Nanobody design against a DUF309 domain-containing protein

Target, the DUF309 domain-containing protein: MIHLINSGYIPSDAKILLQQADQLTVDMDVIVRDMRVSTKYLEFDVSVKKEDLDLVVQKFKSIGSLYDARHLIEEHIEKEKALENAKKYFNDERYWECHEVLESVWKKTHEGEKDLVQGIILVAAALVHYQKYENDICISILNRSMEKFTRASGLYHGIDVDKFRKSVMNMISSKRIELIKI

Starting nanobody, numbered sequentially along the chain: QVQLQESGGGLVQAGGSLRLSCATSTHISALDAIAWFRQAPGKEREFVAVLRLLSGSTDYANSVKNRFTISRDNAKNTVYLQMNSLKPEDTAVYYCAAATNFGDYLRPSDYDNWGQGTQVTVSS

Every structure and outcome described here was computationally predicted, and none was measured.

Trial 1. Changing the binder's aspartate 32 to asparagine, in CDR1, left the design about level by the score with the starting nanobody, which remained the reference. Asp32 had formed a salt bridge with target Arg144, whereas the neutral Asn32 only grazed target Leu122 and Arg144. The charge pair therefore seemed to contribute little.

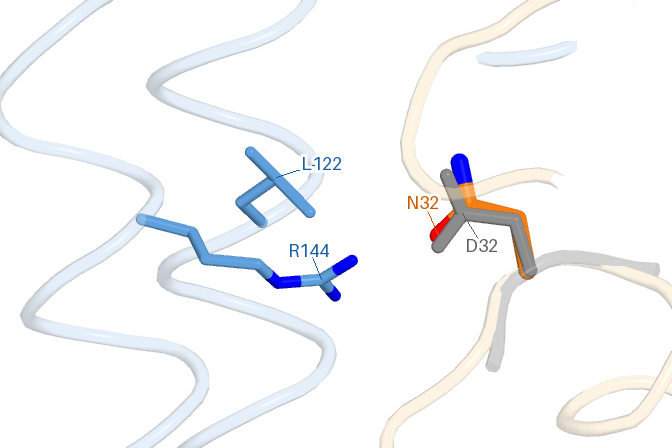
Aspartate 32 to asparagine, with the old side chain in gray, the new one in orange, and target Leu122 and Arg144 in blue. The close-ups each come from a single predicted structure, whose polar contacts are dashed; the discussion ignores those that don't recur across predictions.

Trial 2. The change of serine 55 to glutamate, in CDR2, was far inferior by the score. Ser55 had lightly touched target Trp96 and Glu100, and with Glu55 the binder could not be placed reliably. A longer, negative side chain may have been repelled by Glu100.

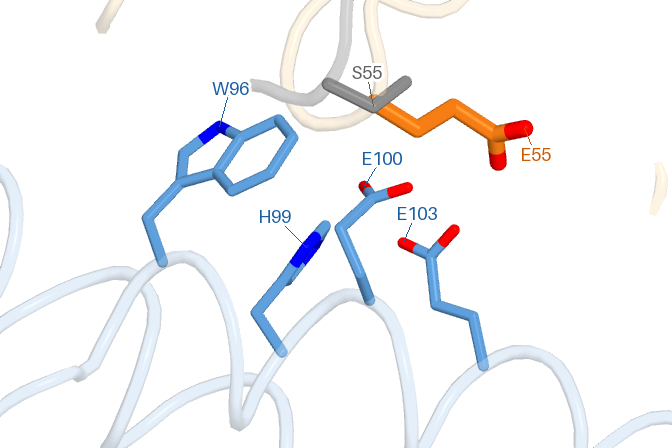
Serine 55 to glutamate, with target Trp96, His99, Glu100 and Glu103.

Trial 3. In CDR1, changing serine 29 to tyrosine gave a design far inferior to the reference. The backbone of Ser29 had hydrogen-bonded to target His129, but the variant yielded no dependable model of the complex. A bulky aromatic ring was perhaps hard to accommodate where the loop lay so close to the target.

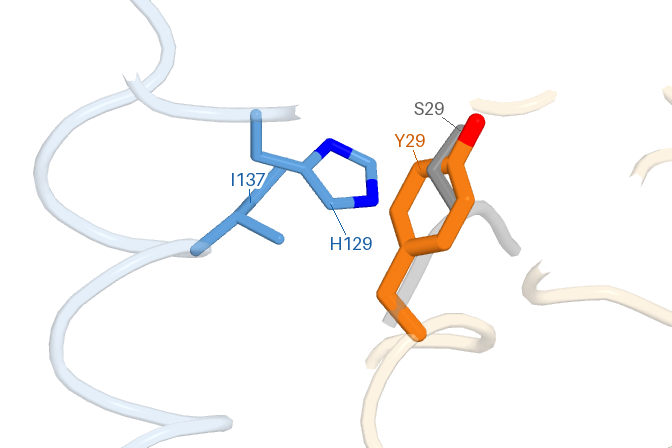
Serine 29 to tyrosine, with target His129 and Ile137.

Trial 4. Two changes came together, alanine 30 to isoleucine in CDR1 and phenylalanine 102 to histidine in CDR3. The pair was superior by the score, and both entered the reference. Ile30 kept the backbone hydrogen bond to target Arg144 and added nonpolar contact with target Ile137. His102 lay against target Trp106, Gln118 and Ile121, as Phe102 had, and its polar ring also hydrogen-bonded to target Glu103. Either change, or both, could have produced the gain.

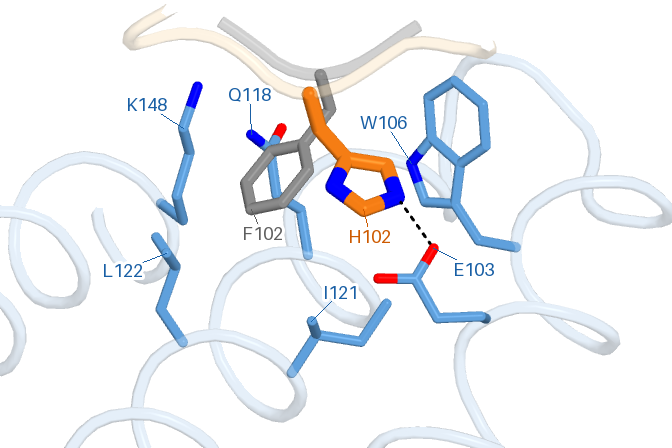
Phenylalanine 102 to histidine, with target Glu103, Trp106, Gln118, Ile121, Leu122 and Lys148.

Trial 5. Changing leucine 54 to valine, in CDR2, proved inferior by the score. Leu54 had nestled against target His99, Ala125, Val128 and His129, with a backbone hydrogen bond to target Trp96. The placement of the variant was uncertain. Valine is shorter and branches nearer the backbone, so it probably could not reach as far into this patch.

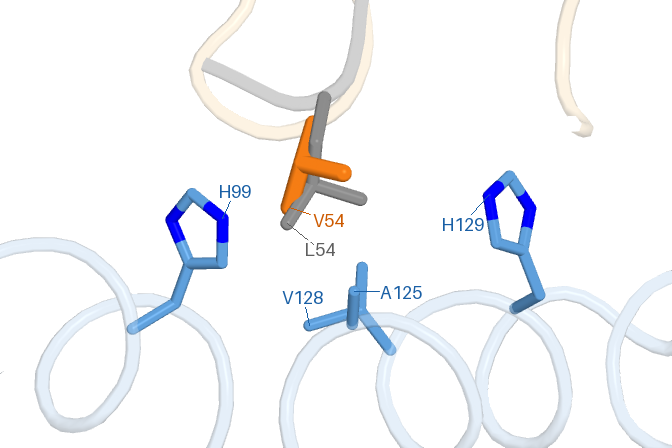
Leucine 54 to valine, with target His99, Ala125, Val128 and His129.

Trial 6. At the same position, leucine 54 to alanine was far inferior to the reference, and no reliable binding geometry emerged. A methyl group could presumably replace little of leucine's contact with target His99, Ala125, Val128 and His129. That the loss exceeded the one with valine suggested that nonpolar volume mattered here.

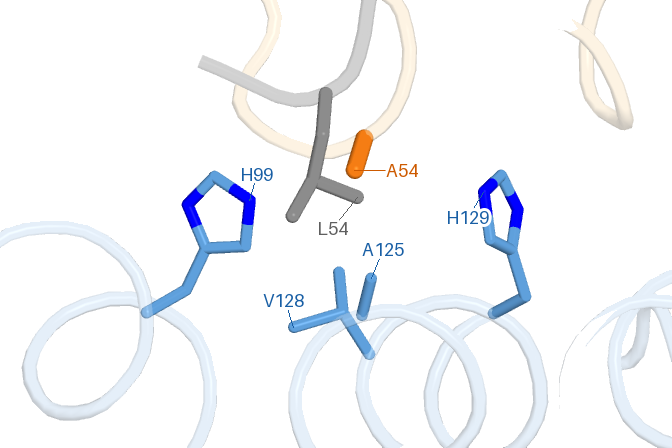
Leucine 54 to alanine, with target His99, Ala125, Val128 and His129.

Trial 7. The score was essentially unchanged by serine 29 to leucine, in CDR1, and the change was not kept. In this reference Ser29 rested on target Ile137. Leu29 reached target His129 as well, and binder His102 gained packing against target Glu103. The added contacts brought no evident benefit, though they showed that the position had room for a larger aliphatic side chain.

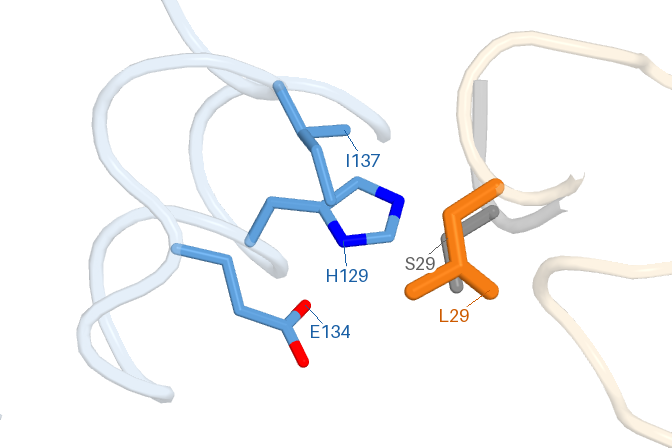
Serine 29 to leucine, with target His129, Glu134 and Ile137.

Trial 8. Changing serine 29 to alanine gave a design comparable to the reference, which stayed in place. Ala29 sat against target Ile137 just as Ser29 had, so the serine hydroxyl appeared dispensable beside this nonpolar residue.

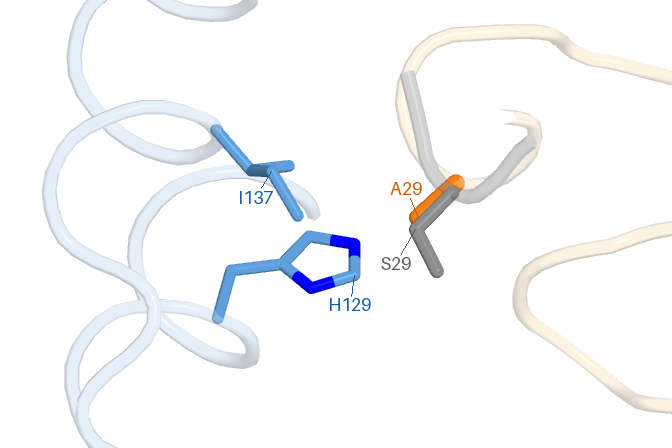
Serine 29 to alanine, with target His129 and Ile137.

Trial 9. Aspartate 32 to valine in CDR1 was combined with leucine 54 to glutamate in CDR2, and the result was far inferior by the score. In the reference, Asp32 paired with target Arg144 and Leu54 covered the patch around target Ala125 and Val128. The variant could not be modelled on the target with confidence. Putting a charge on that nonpolar surface was a likely cause, but this trial did not separate the two changes.

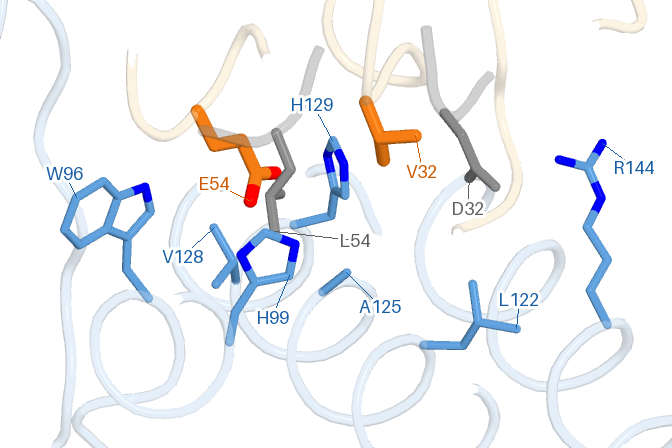
Leucine 54 to glutamate and aspartate 32 to valine, with target Trp96, His99, Leu122, Ala125, Val128, His129 and Arg144.

Trial 10. In CDR3, histidine 102 to valine was superior by the score and was carried forward. Val102 gave up the hydrogen bond to target Glu103 but stayed against target Trp106, Gln118 and Ile121, while the neighbouring binder Asn101 gained a hydrogen bond to target Lys148. A compact nonpolar side chain apparently suited the tryptophan and isoleucine surface better than a polar ring did.

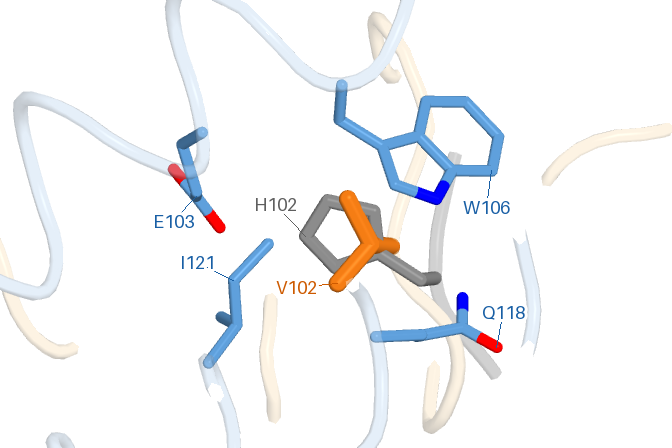
Histidine 102 to valine, with target Glu103, Trp106, Gln118 and Ile121.

Trial 11. The CDR2 change of leucine 54 to phenylalanine was inferior to the reference. Phe54 still met target His99, Ala125 and Val128 and now leaned on target Trp96, but the backbone hydrogen bond to Trp96 and the contact with target His129 were lost. The larger, flat ring may have shifted the loop, which suggested that shape mattered here as well as nonpolar character.

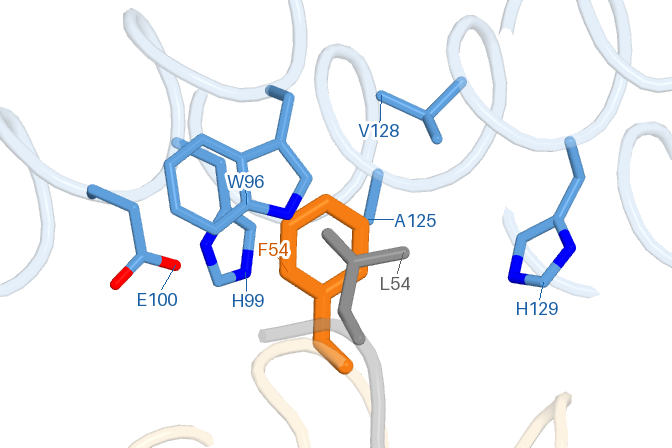
Leucine 54 to phenylalanine, with target Trp96, His99, Glu100, Ala125, Val128 and His129.

Trial 12. Changing arginine 52 to lysine, in CDR2, made the design superior by the score, and it became the reference. Arg52 had made no consistent contact with the target, whereas Lys52 just reached target Glu103. Binder Thr100 also settled against target Arg144, and binder Val102 against Glu103. Meanwhile binder Asp32 lost its salt bridge to Arg144 and lay near the similarly charged Glu103, and binder Asn101 lost its bond to target Lys148. Lysine may have fitted more easily near the two acidic groups and offset their repulsion, but these mixed contacts did not clearly explain the gain.

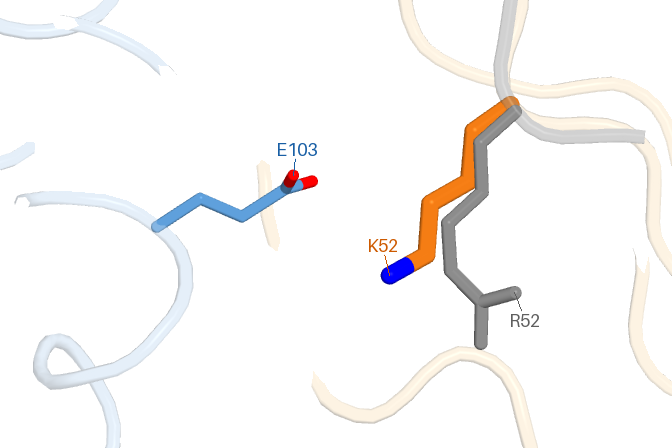
Arginine 52 to lysine, with target Glu103.

Trial 13. Valine 102 to phenylalanine, which restored the starting residue in CDR3, was far inferior by the score. Both side chains lay against target Glu103, Trp106 and Gln118. Phe102 also met target Ile121, but it lacked the backbone hydrogen bond to Gln118 that Val102 made in this reference. Binder Thr100 lost its backbone bond to target Arg144, and binder Asn101 lost its contact with Gln118. The return of the links from binder Asp32 to Arg144 and from Asn101 to target Lys148 did not compensate. The ring probably pushed the CDR3 backbone out of its favored position.

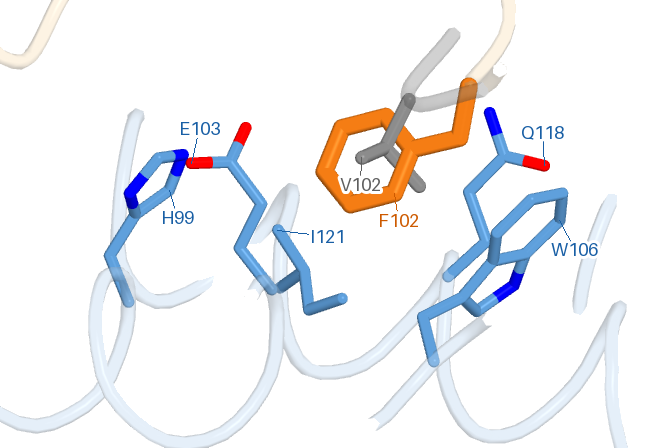
Valine 102 to phenylalanine, with target His99, Glu103, Trp106, Gln118 and Ile121.

Trial 14. Made together, lysine 52 to arginine in CDR2 and glycine 103 to aspartate in CDR3 left the design far inferior to the reference. Lys52 had been in slight contact with target Glu103, and binder Gly103 with target Trp106. No trustworthy arrangement was found for the variant. The first change undid an earlier gain, and the second may have crowded Trp106 or strained the loop, but their shares of the loss were unknown.

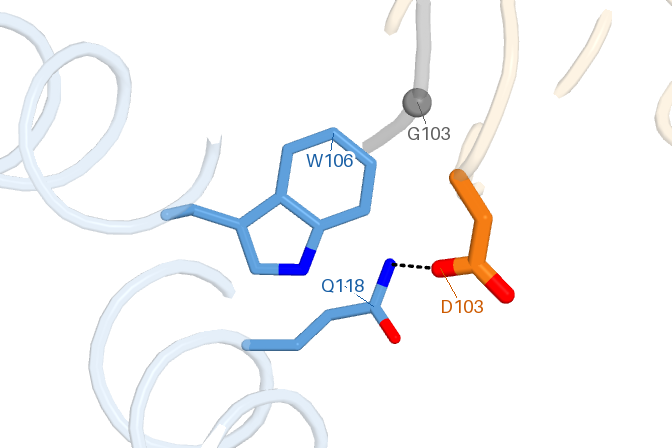
Glycine 103 to aspartate, with target Trp106 and Gln118.

Trial 15. On its own, leucine 54 to glutamate in CDR2 was far inferior by the score. Leu54 had rested on target His99, Ala125, Val128 and His129, and with Glu54 the binder's position became uncertain. Burying a carboxylate against alanine and valine would be expected to be costly. This change could thus have accounted for the loss in trial 9, leaving the effect of valine at binder position 32 unresolved.

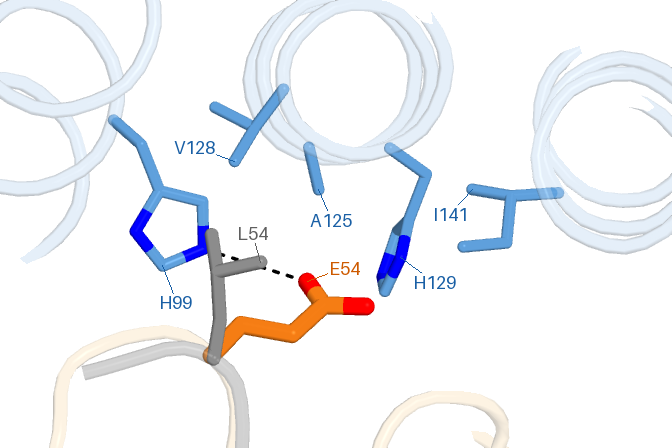
Leucine 54 to glutamate, with target His99, Ala125, Val128, His129 and Ile141.

Trial 16. The change of threonine 100 to tyrosine, in CDR3, was superior by the score and joined the reference. Like Thr100, Tyr100 lay against target Arg144 and made a backbone hydrogen bond to it. Binder Ser29 regained its backbone bond to target His129, while binder Val102 stopped packing against target Gln118. An aromatic ring can offer arginine a broad face and a cation–π interaction, a plausible reason for the gain, although the contacts at position 100 were unchanged in kind.

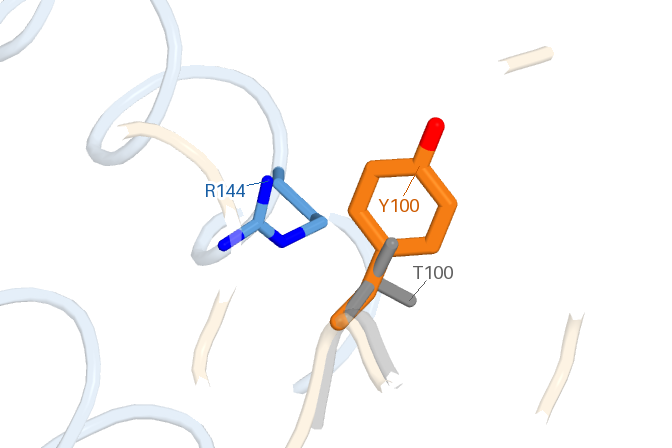
Threonine 100 to tyrosine, with target Arg144.

Trial 17. Further along CDR3, serine 109 to glutamate made no appreciable difference by the score and was not adopted. Neither side chain held a lasting contact with the target, so the added charge presumably lay outside the interface.

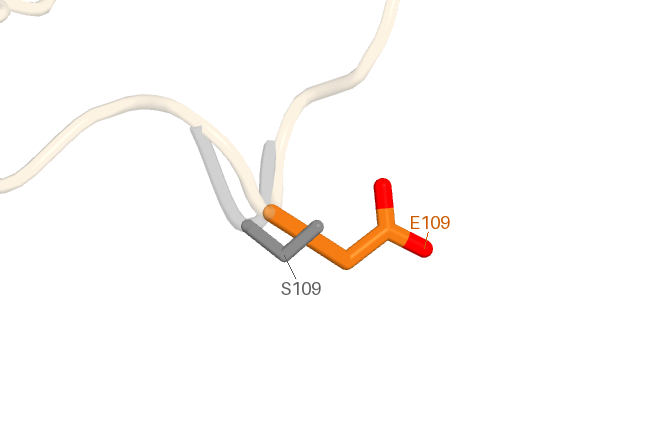
Serine 109 to glutamate, with no target residue close enough to be drawn.

Trial 18. Changing serine 57 to tyrosine, in CDR2, left the design on a par with the reference, which was retained. Neither residue engaged the target consistently. Elsewhere, binder Asn101 lost its contact with target Gln118 and binder Tyr105 its hydrogen bond to target Glu103, which suggested that neither interaction was essential.

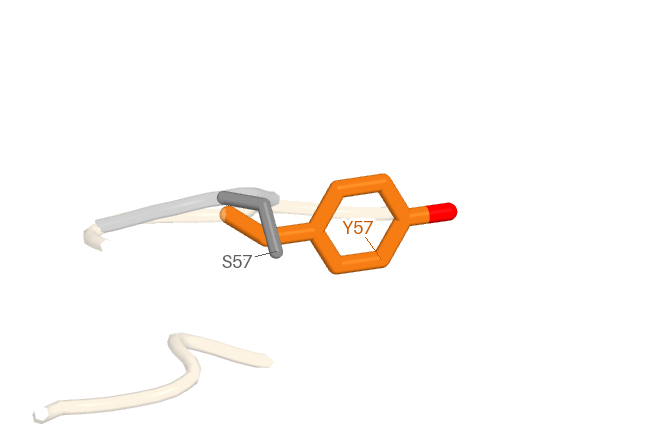
Serine 57 to tyrosine, with no target residue close enough to be drawn.

The best design overall came from trial 16: QVQLQESGGGLVQAGGSLRLSCATSTHISILDAIAWFRQAPGKEREFVAVLKLLSGSTDYANSVKNRFTISRDNAKNTVYLQMNSLKPEDTAVYYCAAAYNVGDYLRPSDYDNWGQGTQVTVSS

It carried alanine 30 to isoleucine, arginine 52 to lysine, threonine 100 to tyrosine and phenylalanine 102 to valine, the last by way of histidine. By the score it was far superior to the starting nanobody, and its interface with the target's helices was predicted with confidence.

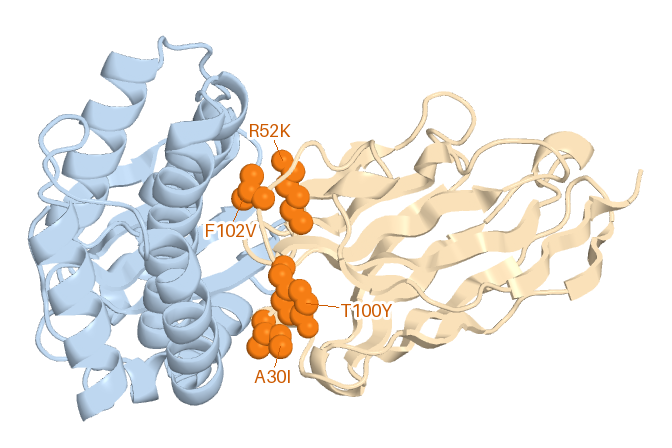
The whole final complex, with the target in pale blue, the binder in pale orange and the side chains that differ from the start as orange spheres.

The predictions favored a binder that engaged this target through all three CDRs, with closely fitting nonpolar side chains at positions 54 and 102. Leu54 covered target His99, Ala125, Val128 and His129, and it outranked every smaller, aromatic or acidic replacement tried. Position 102 favored compact valine over histidine or phenylalanine, lying against target Glu103, Trp106 and Ile121 with a backbone hydrogen bond to target Gln118. Tyrosine was preferred to threonine at binder position 100, against target Arg144. Lysine was preferred to arginine at position 52, where it formed a salt bridge with target Glu103 in the final model.

In CDR1, His27, Ser29 and Ile30 gathered around target Ile137, and Ile30 also made a backbone hydrogen bond to target Arg144, although the isoleucine was never tested alone. Binder Asp104 paired with target Lys107, but its importance went untested. Alanine or leucine at binder position 29, asparagine at 32, tyrosine at 57 and glutamate at 109 were tolerated without benefit.

The predictions argued against replacing Leu54, and against tyrosine at binder position 29, phenylalanine at 102 and glutamate at 55, where serine rested on target Trp96. Aspartate in place of binder Gly103 was suspect, but it was tried only alongside another change. Overall, the models favored side chains of the right size and shape, with CDR3 able to keep its backbone hydrogen bonds, over preserving the salt bridge between binder Asp32 and target Arg144.